# Side-chain replacements in a minibinder against an ArsR family regulator

A helical phenylalanine near the target's N terminus is the most distinctive residue of this site, which mixes nonpolar side chains with charged and polar ones. The target is an ArsR family transcriptional regulator from Halobacteriales, and its partner is a 72-residue minibinder.

Target sequence: MSDAFEVSEQRSVPPAEAFALLGNELRVSILLELGDAKEGSQPRPLSFEELRRRCDVTDSGRFNYHLQELLDVFVTEKEAGYGLLYPGVILYQAIKADSFTDRTTVDPFPVDSSCPDCGGSLEATYRNSMLVVRCPDCGALHFKYHLPPGAIRSNDPDAVLWAANVYARRDLMTVASHVCPTCASEMYHDVVPEDEKSSDLEHAMPGPAVVHHCSYCKNFFSTDLPEVLVYHPEVLPFVAAGEPELLTDLLWTVDACDHAAITVDQRDPLRVTVPFSTDGARLNVTVDRSLTVVETARH

Starting binder: MNWQMLFQPALVLLALASLGKDEKDKKFVKRVQDIFSLDNEDSFYNPENIIKFKKALQEYFGDDDFDVDDFF

Backbone model:
């Protein structure tokens, strides 16, 4: 049985070519008009004349020059007209999601949850595509995650908080399986015992943490150790059977385990045991510094 | 290949700025194209150009409101 696959073809568009193409208002407008063109929910090819009219260009020669520059990079000509190639679709979708220039700020709004630290009322803020849930009484940070501006267009606080929860949990599940949520490359981990945490990490979370990083795209972020472990393949079935709300409820309203019950069994090599308890059952999960599960014990 | 992950964000931002009508939009487009404009495909991977690009972002969004880490 083969333990590898063969790459049959490897191609790329030079980055400088893409930058030259996209530094032009008309060529960007062509991409947007092709992306916007739908028949129901499906992409609809546009004829030359319809595309030119949508871009508000009267000079057909000038228009054709720019359209031709996009062909076989972002645009394709089909029998029924012009449409986007897959790289063009991805670019169009990234432009529409607009995490870069939409700088909408939402006035702080109440969160219908009590602060787990002090019992005060929680508050959410949204600025620069970042959702934050914090206790204004004690200052504790309970949630911070990127959220594209599409989520706030509903003007519904509950929908915003739900979308942020789903986005964060998607990435927790992905990272717990050692996959980068951004580029799908291998994700690496550093389990950090409480006494080894930097001051920033101490402020952000109680107990042991995990720093996750991708060596390829340089994505990095930190999670609470039990929080990411509930999604680990060797833990998830136990949690799902006994306490499925730990997997789906708003992250700031659940506690995957009592942090005081976490033990550092040894430091070289590092071994940390995290206890999970559900209806009459217990799972002790021991991880090493790389977030590899080295032992599980049921009771 | 480390700089490959800035490619899509930089392209998207260039495309968005190209639609803008303000002088700052035009200035930003020109700066980004000058930084990465060469017919040399290696120009994107040059660390000096990444530093220049981050500086261009900071100037485009303004010092008071911009945090580069929010994008990367």
């Amino acid at each position: 049985m083969s333990d590898a696959f063969e790459v049959s073809e490897q191609r790329s568009v030079p980055p400088a070519e893409a930058f030259a193409l996209l530094g032009n208002e008309l060529r960007v407008s062509i991409l947007l008009e092709l992306g916007d063109a739908k028949e129901g929910s499906q992409p609809r090819p546009l004829s030359f004349e319809e595309l030119r009219r949508r871009c508000d260009v009267t000079d057909s020669g000038r228009f054709n020059y720019h359209l031709q520059e996009l062909l076989d990079v972002f645009v394709t000509e089909k029998e029924a007209g012009y449409g986007l190639l897959y790289p063009g679709v991805i670019l169009y979708q990234a432009i529409k999601a607009d995490s870069f220039t939409d700088r909408t700020t939402v006035d702080p709004f109440p969160v219908d949850s009590s602060c787990p630290d002090c019992g005060g009322s929680l508050e959410a803020t949204y600025r620069n595509s970042m959702l934050v849930v914090r206790c204004p009484d004690c200052g504790a940070l309970h949630f911070k995650y990127h959220l594209p501006p599409g989520a706030i267009r509903s003007n519904d606080p509950d929908a915003v908080l739900w979308a942020a929860n789903v986005y964060a949990r998607r990435d927790l599940m992905t990272v717990a399986s050692h996959v980068c949520p951004t580029c799908a490359s291998e994700m690496y981990h550093d389990v950090v015992p409480e006494d080894e945490k930097s001051s920033d990490l101490e402020h952000a979370m109680p107990g042991p943490a995990v720093v996750h990083h991708c060596s390829y795209c340089k994505n990095f972020f930190s999670t609470d150790l039990p929080e990411v472990l509930v999604y680990h393949p060797e833990v998830l079935p136990f949690v799902a059977a006994g306490e499925p709300e730990l997997l789906t409820d708003l992250l700031w309203t659940v506690d995957a385990c009592d942090h005081a019950a976490i033990t550092v069994d040894q430091r070289d090599p590092l071994r940390v045991t995290v206890p999970f308890s559900t209806d009459g059952a217990r799972l002790n999960v021991t991880v090493d510094r790389s977030l590899t599960v080295v032992e599980t014990a049921r009771h | 290949m480390n700089w490959q992950m800035l490619f899509q964000p930089a392209l998207v931002l260039l495309a968005l700025a190209s639609l803008g009508k303000d002088e700052k939009d035009k200035k930003f487009v020109k700066r980004v194209q000058d930084i990465f404009s060469l017919d040399n495909e290696d120009s994107f991977y040059n660390p000096e150009n990444i530093i220049k690009f981050k500086k261009a972002l900071q100037e485009y969004f303004g010092d008071d409101d911009f945090d580069v880490d929010d994008f990367f």

All structures and binding outcomes here are computational estimates, and none has been measured. Each variant is made from the running best and compared with it, and its replacements are carried forward only where stated.

## L16→Y/F66→P

Binder L16 lies in helix 1 and F66 in a loop. Their contacts are unknown because the starting design cannot be placed reliably on the target. Predicted affinity decreases. The variant's placement is also uncertain, so contacts offer no explanation.

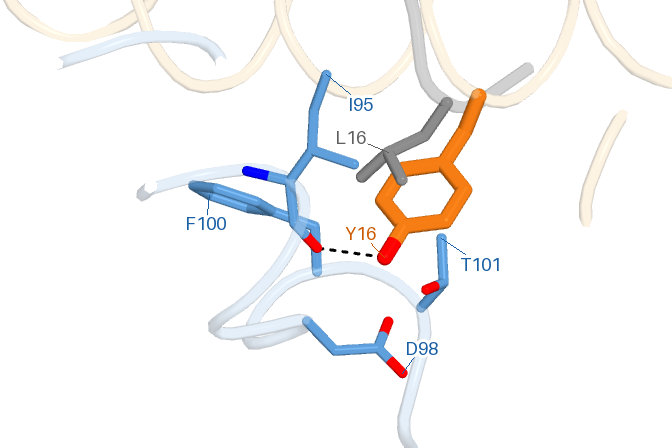
L16→Y is shown with the old side chain in gray, the new one in orange, and target I95, D98, F100 and T101 in blue. In every panel, a dashed line is a polar contact in that particular model; the discussion ignores those that don't recur across predictions.

## L11→E/F71→T

Polar residues replace binder L11 in helix 1 and F71 near the C terminus, neither of which has known contacts yet. The result is lower predicted affinity. No dependable binding geometry emerges, leaving the cause open.

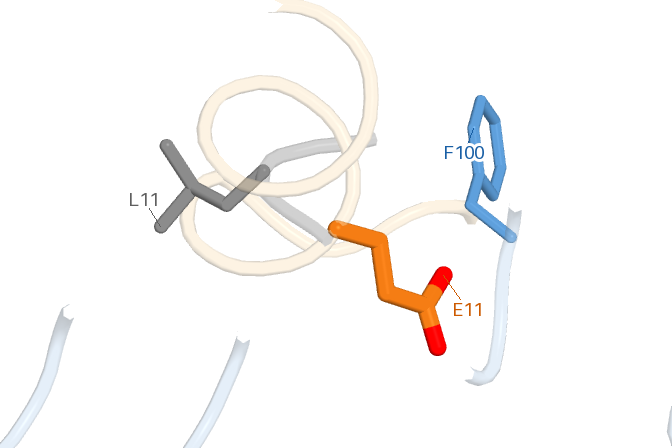
L11→E appears beside target F100, with the old binder laid onto the new pose.

## Q33→L/D69→E

Binder Q33 in helix 2 becomes nonpolar and loop residue D69 lengthens, again with no earlier contacts to compare. Predicted affinity increases, and this variant becomes the running best. The binder now has a defined position, with L33 against target F19 and E69 lacking a lasting partner. Leucine's nonpolar contact is the likelier cause, although neither replacement is tested alone.

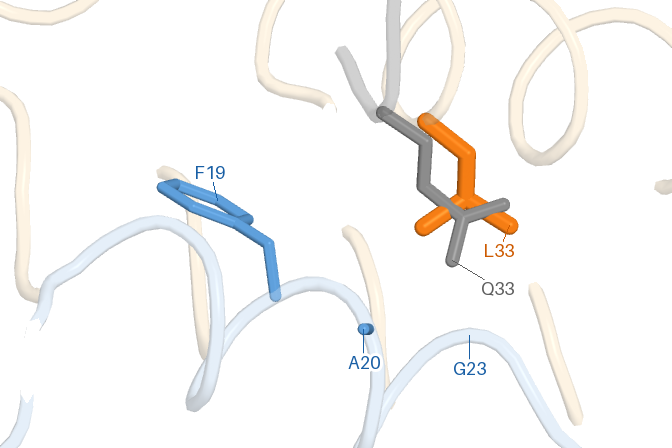
Q33→L is shown with target F19, A20 and G23.

## P9→M

Binder P9, in helix 1, rests against target F100. Methionine increases predicted affinity and is kept. M9 still meets F100, while binder N2 gains hydrogen bonds to target T182 and N219. Binder W3 leaves target P15, and binder A15 and L16 withdraw from target I95. Removing proline may regularize the helix and let it settle differently.

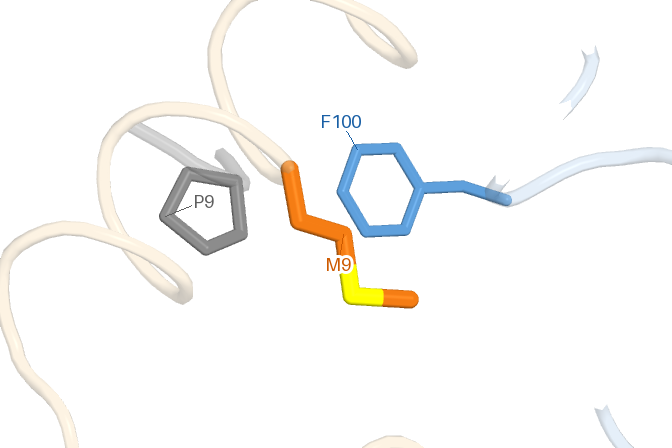
P9→M is shown beside target F100.

## S37→A/F71→Y

In the binder's loops, S37 contacts target A20, and F71 contacts target F100, N128 and S129. Predicted affinity increases, so both replacements are carried forward. A37 adds target F19, while Y71 gives up F100. Binder Q8 and Y45 reach target F100 and K218, respectively, though hydrogen bonds to target N219 and C217 disappear. Alanine plausibly suits the nonpolar patch better than serine, but its share of the gain is unresolved.

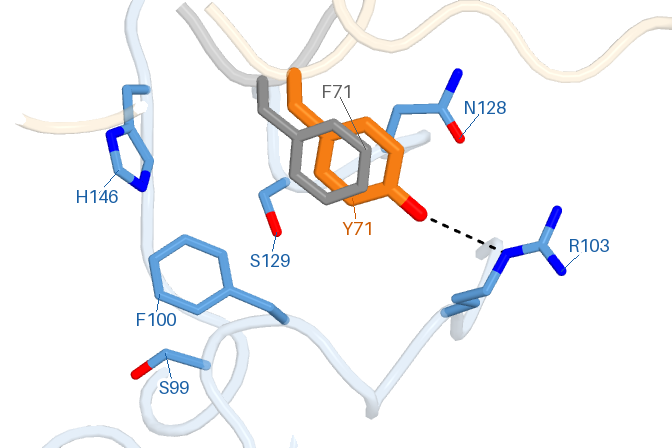
F71→Y is shown among target F100, R103, N128 and S129.

## L33→V/F66→N

Binder L33 now lies against target G23, and binder F66 against target R103. This pair decreases predicted affinity. V33 only grazes target F19 and G23, and N66 loses hold of the target. Valine may be too short, and asparagine lacks a ring to lay along arginine, so either could be responsible.

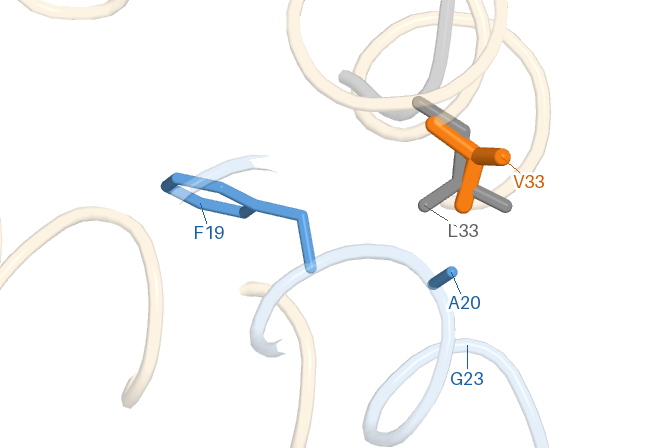
L33→V is shown with target F19, A20 and G23.

## Q8→P/L38→G

Binder Q8 in helix 1 meets target A94 and F100, while binder loop residue L38 brushes target A16. A decrease in predicted affinity follows. P8 retains only marginal contact with F100, and G38 remains at the fringe. Proline may disturb the helix, although added flexibility from glycine could also contribute.

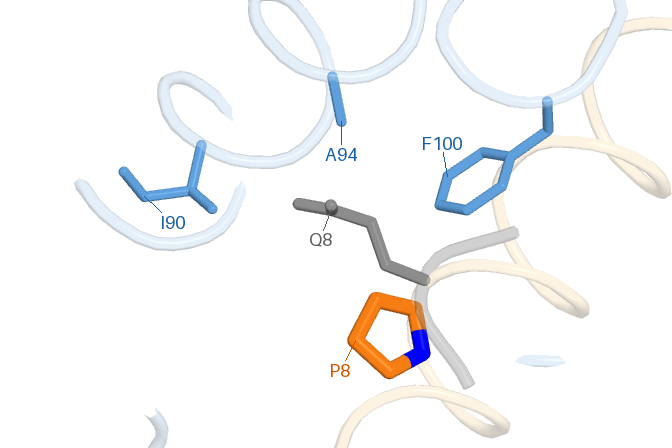
Q8→P is shown with target I90, A94 and F100.

## L38→M/D70→S

Binder L38 skims target A16, and binder loop residue D70 leans on and hydrogen-bonds to target N128. Predicted affinity is essentially unchanged, and the running best stands. M38 finds no consistent partner, while S70 preserves the hydrogen bond, which may explain the tolerance.

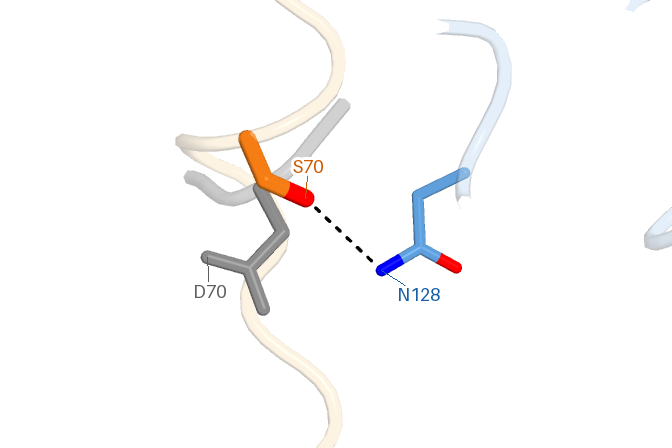
D70→S is shown beside target N128.

## L14→V/D63→W

Binder L14 in helix 1 nestles against target F19, L22 and G23, and binder loop residue D63 forms a salt bridge with target R103. Predicted affinity decreases sharply. V14 no longer reaches G23, and W63 touches R103 without pairing its charge. Binder L33, A37 and F66 also lose contacts. Poorer packing and the missing salt bridge are both plausible causes.

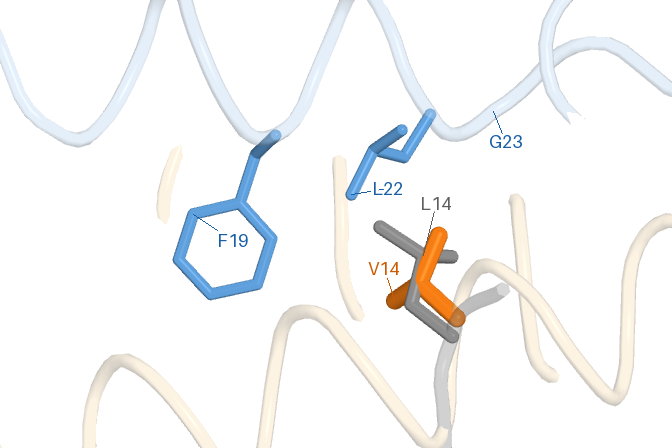
L14→V is shown with target F19, L22 and G23.

## Q8→E

Binder Q8, which touches target A94 and F100, becomes an acid of similar size. Predicted affinity holds about level, and glutamine stays. E8 keeps only the F100 contact, suggesting that this position tolerates a negative charge and can do without A94.

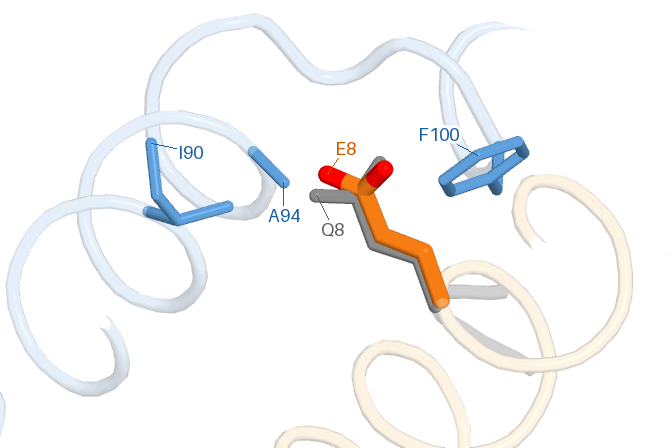
Q8→E is shown with target I90, A94 and F100.

## L14→A/D63→N

Binder L14, seated against target F19, L22 and G23, shrinks to alanine, while binder D63 loses the charge that pairs with target R103. The decrease in predicted affinity is large, and the binder can no longer be placed reliably. As with L14→V/D63→W, nonpolar bulk and charge are removed together, so their effects cannot be separated.

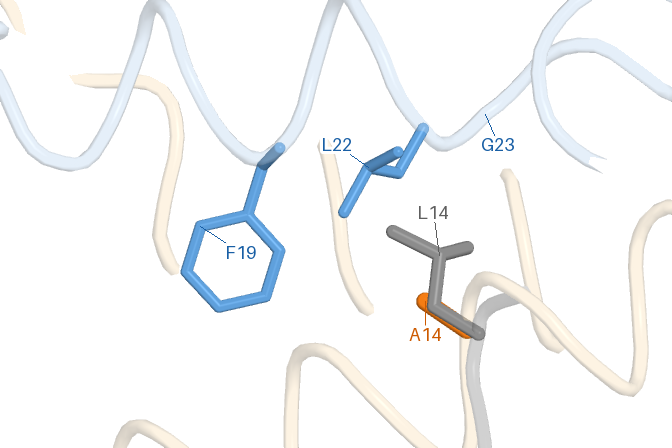
L14→A is shown with target F19, L22 and G23.

## Q8→M/L19→E

In binder helix 1, Q8 touches target A94 and F100, and L19 touches target V28. Predicted affinity decreases steeply. The modelled complex is too uncertain to assign contacts. E19 is the stronger suspect, since it would put a carboxylate beside nonpolar V28 and near target E25, but M8 is not excluded.

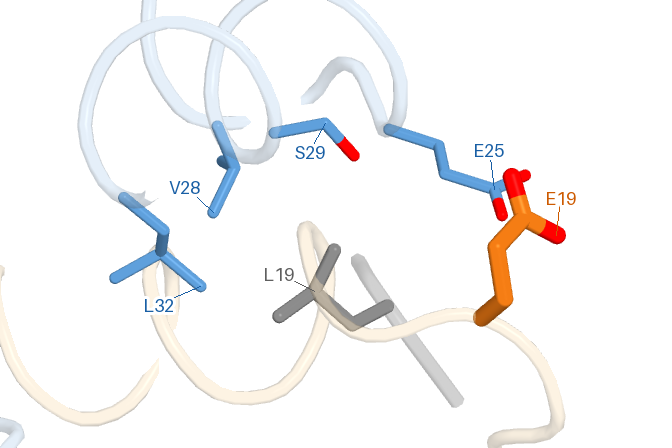
L19→E appears with target E25, V28, S29 and L32, with the variant laid onto the earlier design's pose.

## D22→E/L33→K

Binder loop residue D22 has no regular partner, whereas binder L33 covers target G23. With these replacements, predicted affinity decreases. E22 stays unengaged, K33 touches target A20 and G23, and binder L19 gains contact with target E25. Lysine evidently has the reach, but its charge may suit this nonpolar patch poorly.

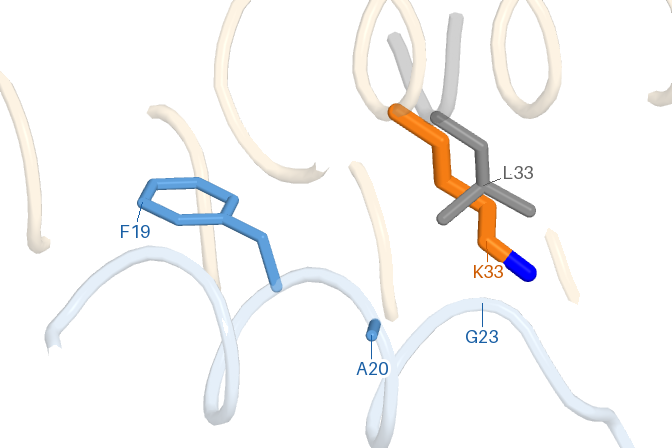
L33→K is shown with target F19, A20 and G23.

## S18→A

Binder S18 in helix 1 hydrogen-bonds to the backbone of target L22 and touches target G23. Removing its hydroxyl decreases predicted affinity. A18 contacts target G23 and N24, and binder W3 regains a backbone hydrogen bond to target C217, while binder Y45 leaves target K218. The new contacts apparently fail to make up for serine's hydrogen bond.

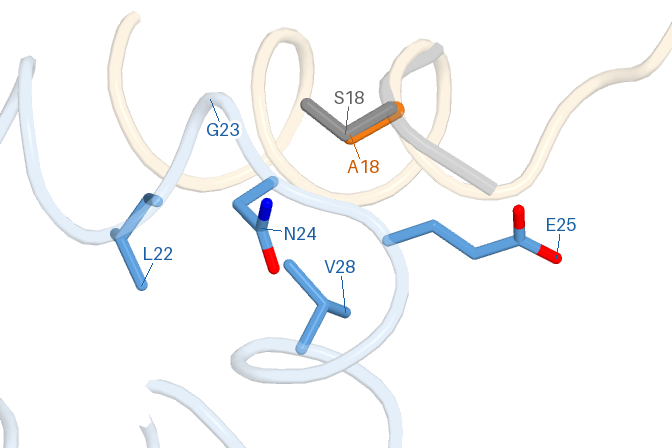
S18→A is shown with target L22, G23 and N24.

## L16→K/F72→V

Binder L16 makes only glancing contact with target I95 and T101, and the binder's terminal F72 lies against target F100. Predicted affinity increases, and both replacements join the running best. K16 lies along I95 and T101 and forms a salt bridge with target D98, while V72 disengages. Binder W3 bonds to the backbone of target C217 and binder V12 meets target A94, though binder Y45 loses target K218. Lysine's long stem and charged tip offer the likeliest explanation, although it is not tested alone.

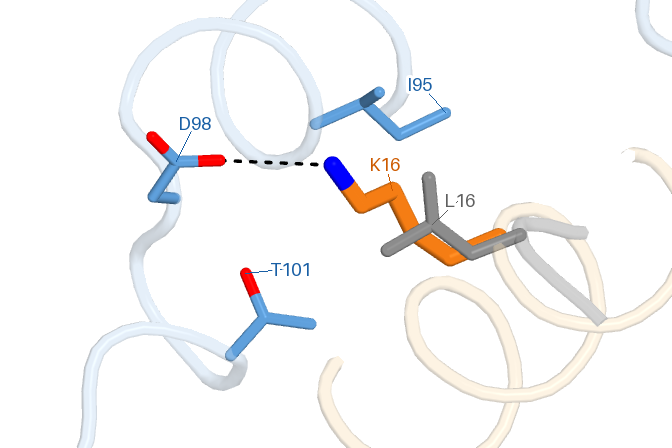
L16→K is shown with target I95, D98 and T101.

## A10→F

Binder A10 in helix 1 presents its methyl group to target F19. Phenylalanine greatly decreases predicted affinity. F10 still touches F19, but binder A37 loses target F19 and A20, and new contacts from binder S18 and D70 do not compensate. The large ring probably crowds an already filled space.

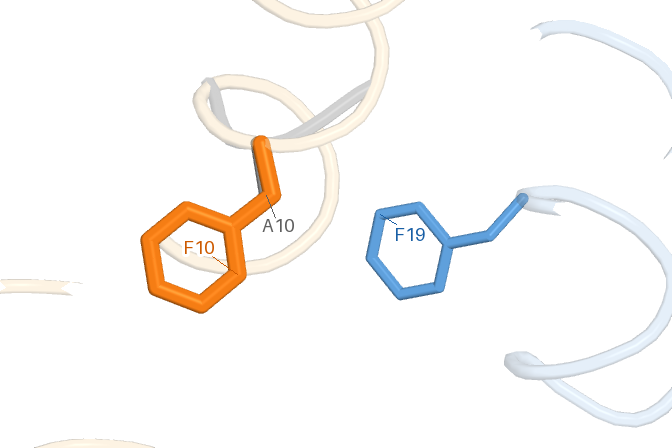
A10→F is shown beside target F19.

## Q33→L/D69→E/P9→M/S37→A/F71→Y/L16→K/F72→V

The overall best is the L16→K/F72→V variant, which carries all the retained replacements. Its modelled interface is confident, and its predicted affinity is far above that of the start.

Final binder: MNWQMLFQMALVLLAKASLGKDEKDKKFVKRVLDIFALDNEDSFYNPENIIKFKKALQEYFGDDDFDVEDYV

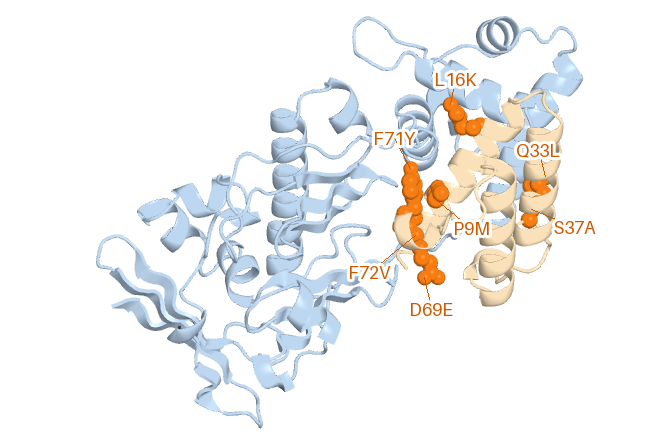
The final complex shows the target in pale blue and the binder in pale orange, with side chains that differ from the start as orange spheres.

The predictions favor a nonpolar cradle around target F19, built from binder F7, A10, L11, L14, V32, F36, A37 and F44. Binder position 10 does better small, and paired replacements point to leucine at 14 and 33, beside target G23. Binder M5, M9, V12 and L13 cover target F100, with methionine preferred to proline at 9, while binder L19 covers target V28.

Around these patches, the predictions favor matched polar groups: a serine at binder position 18 for the backbone of target L22, a lysine at 16 for target D98, and an acid at 63 for target R103. Binder K21 also pairs with target E25, though that position is untested. The single replacements argue against bulk at 10 and against losing the hydroxyl at 18. Less directly, the paired ones argue against proline at 8, shorter side chains at 14 or 33, an acid at 19, lysine at 33, and loss of the charge at 63.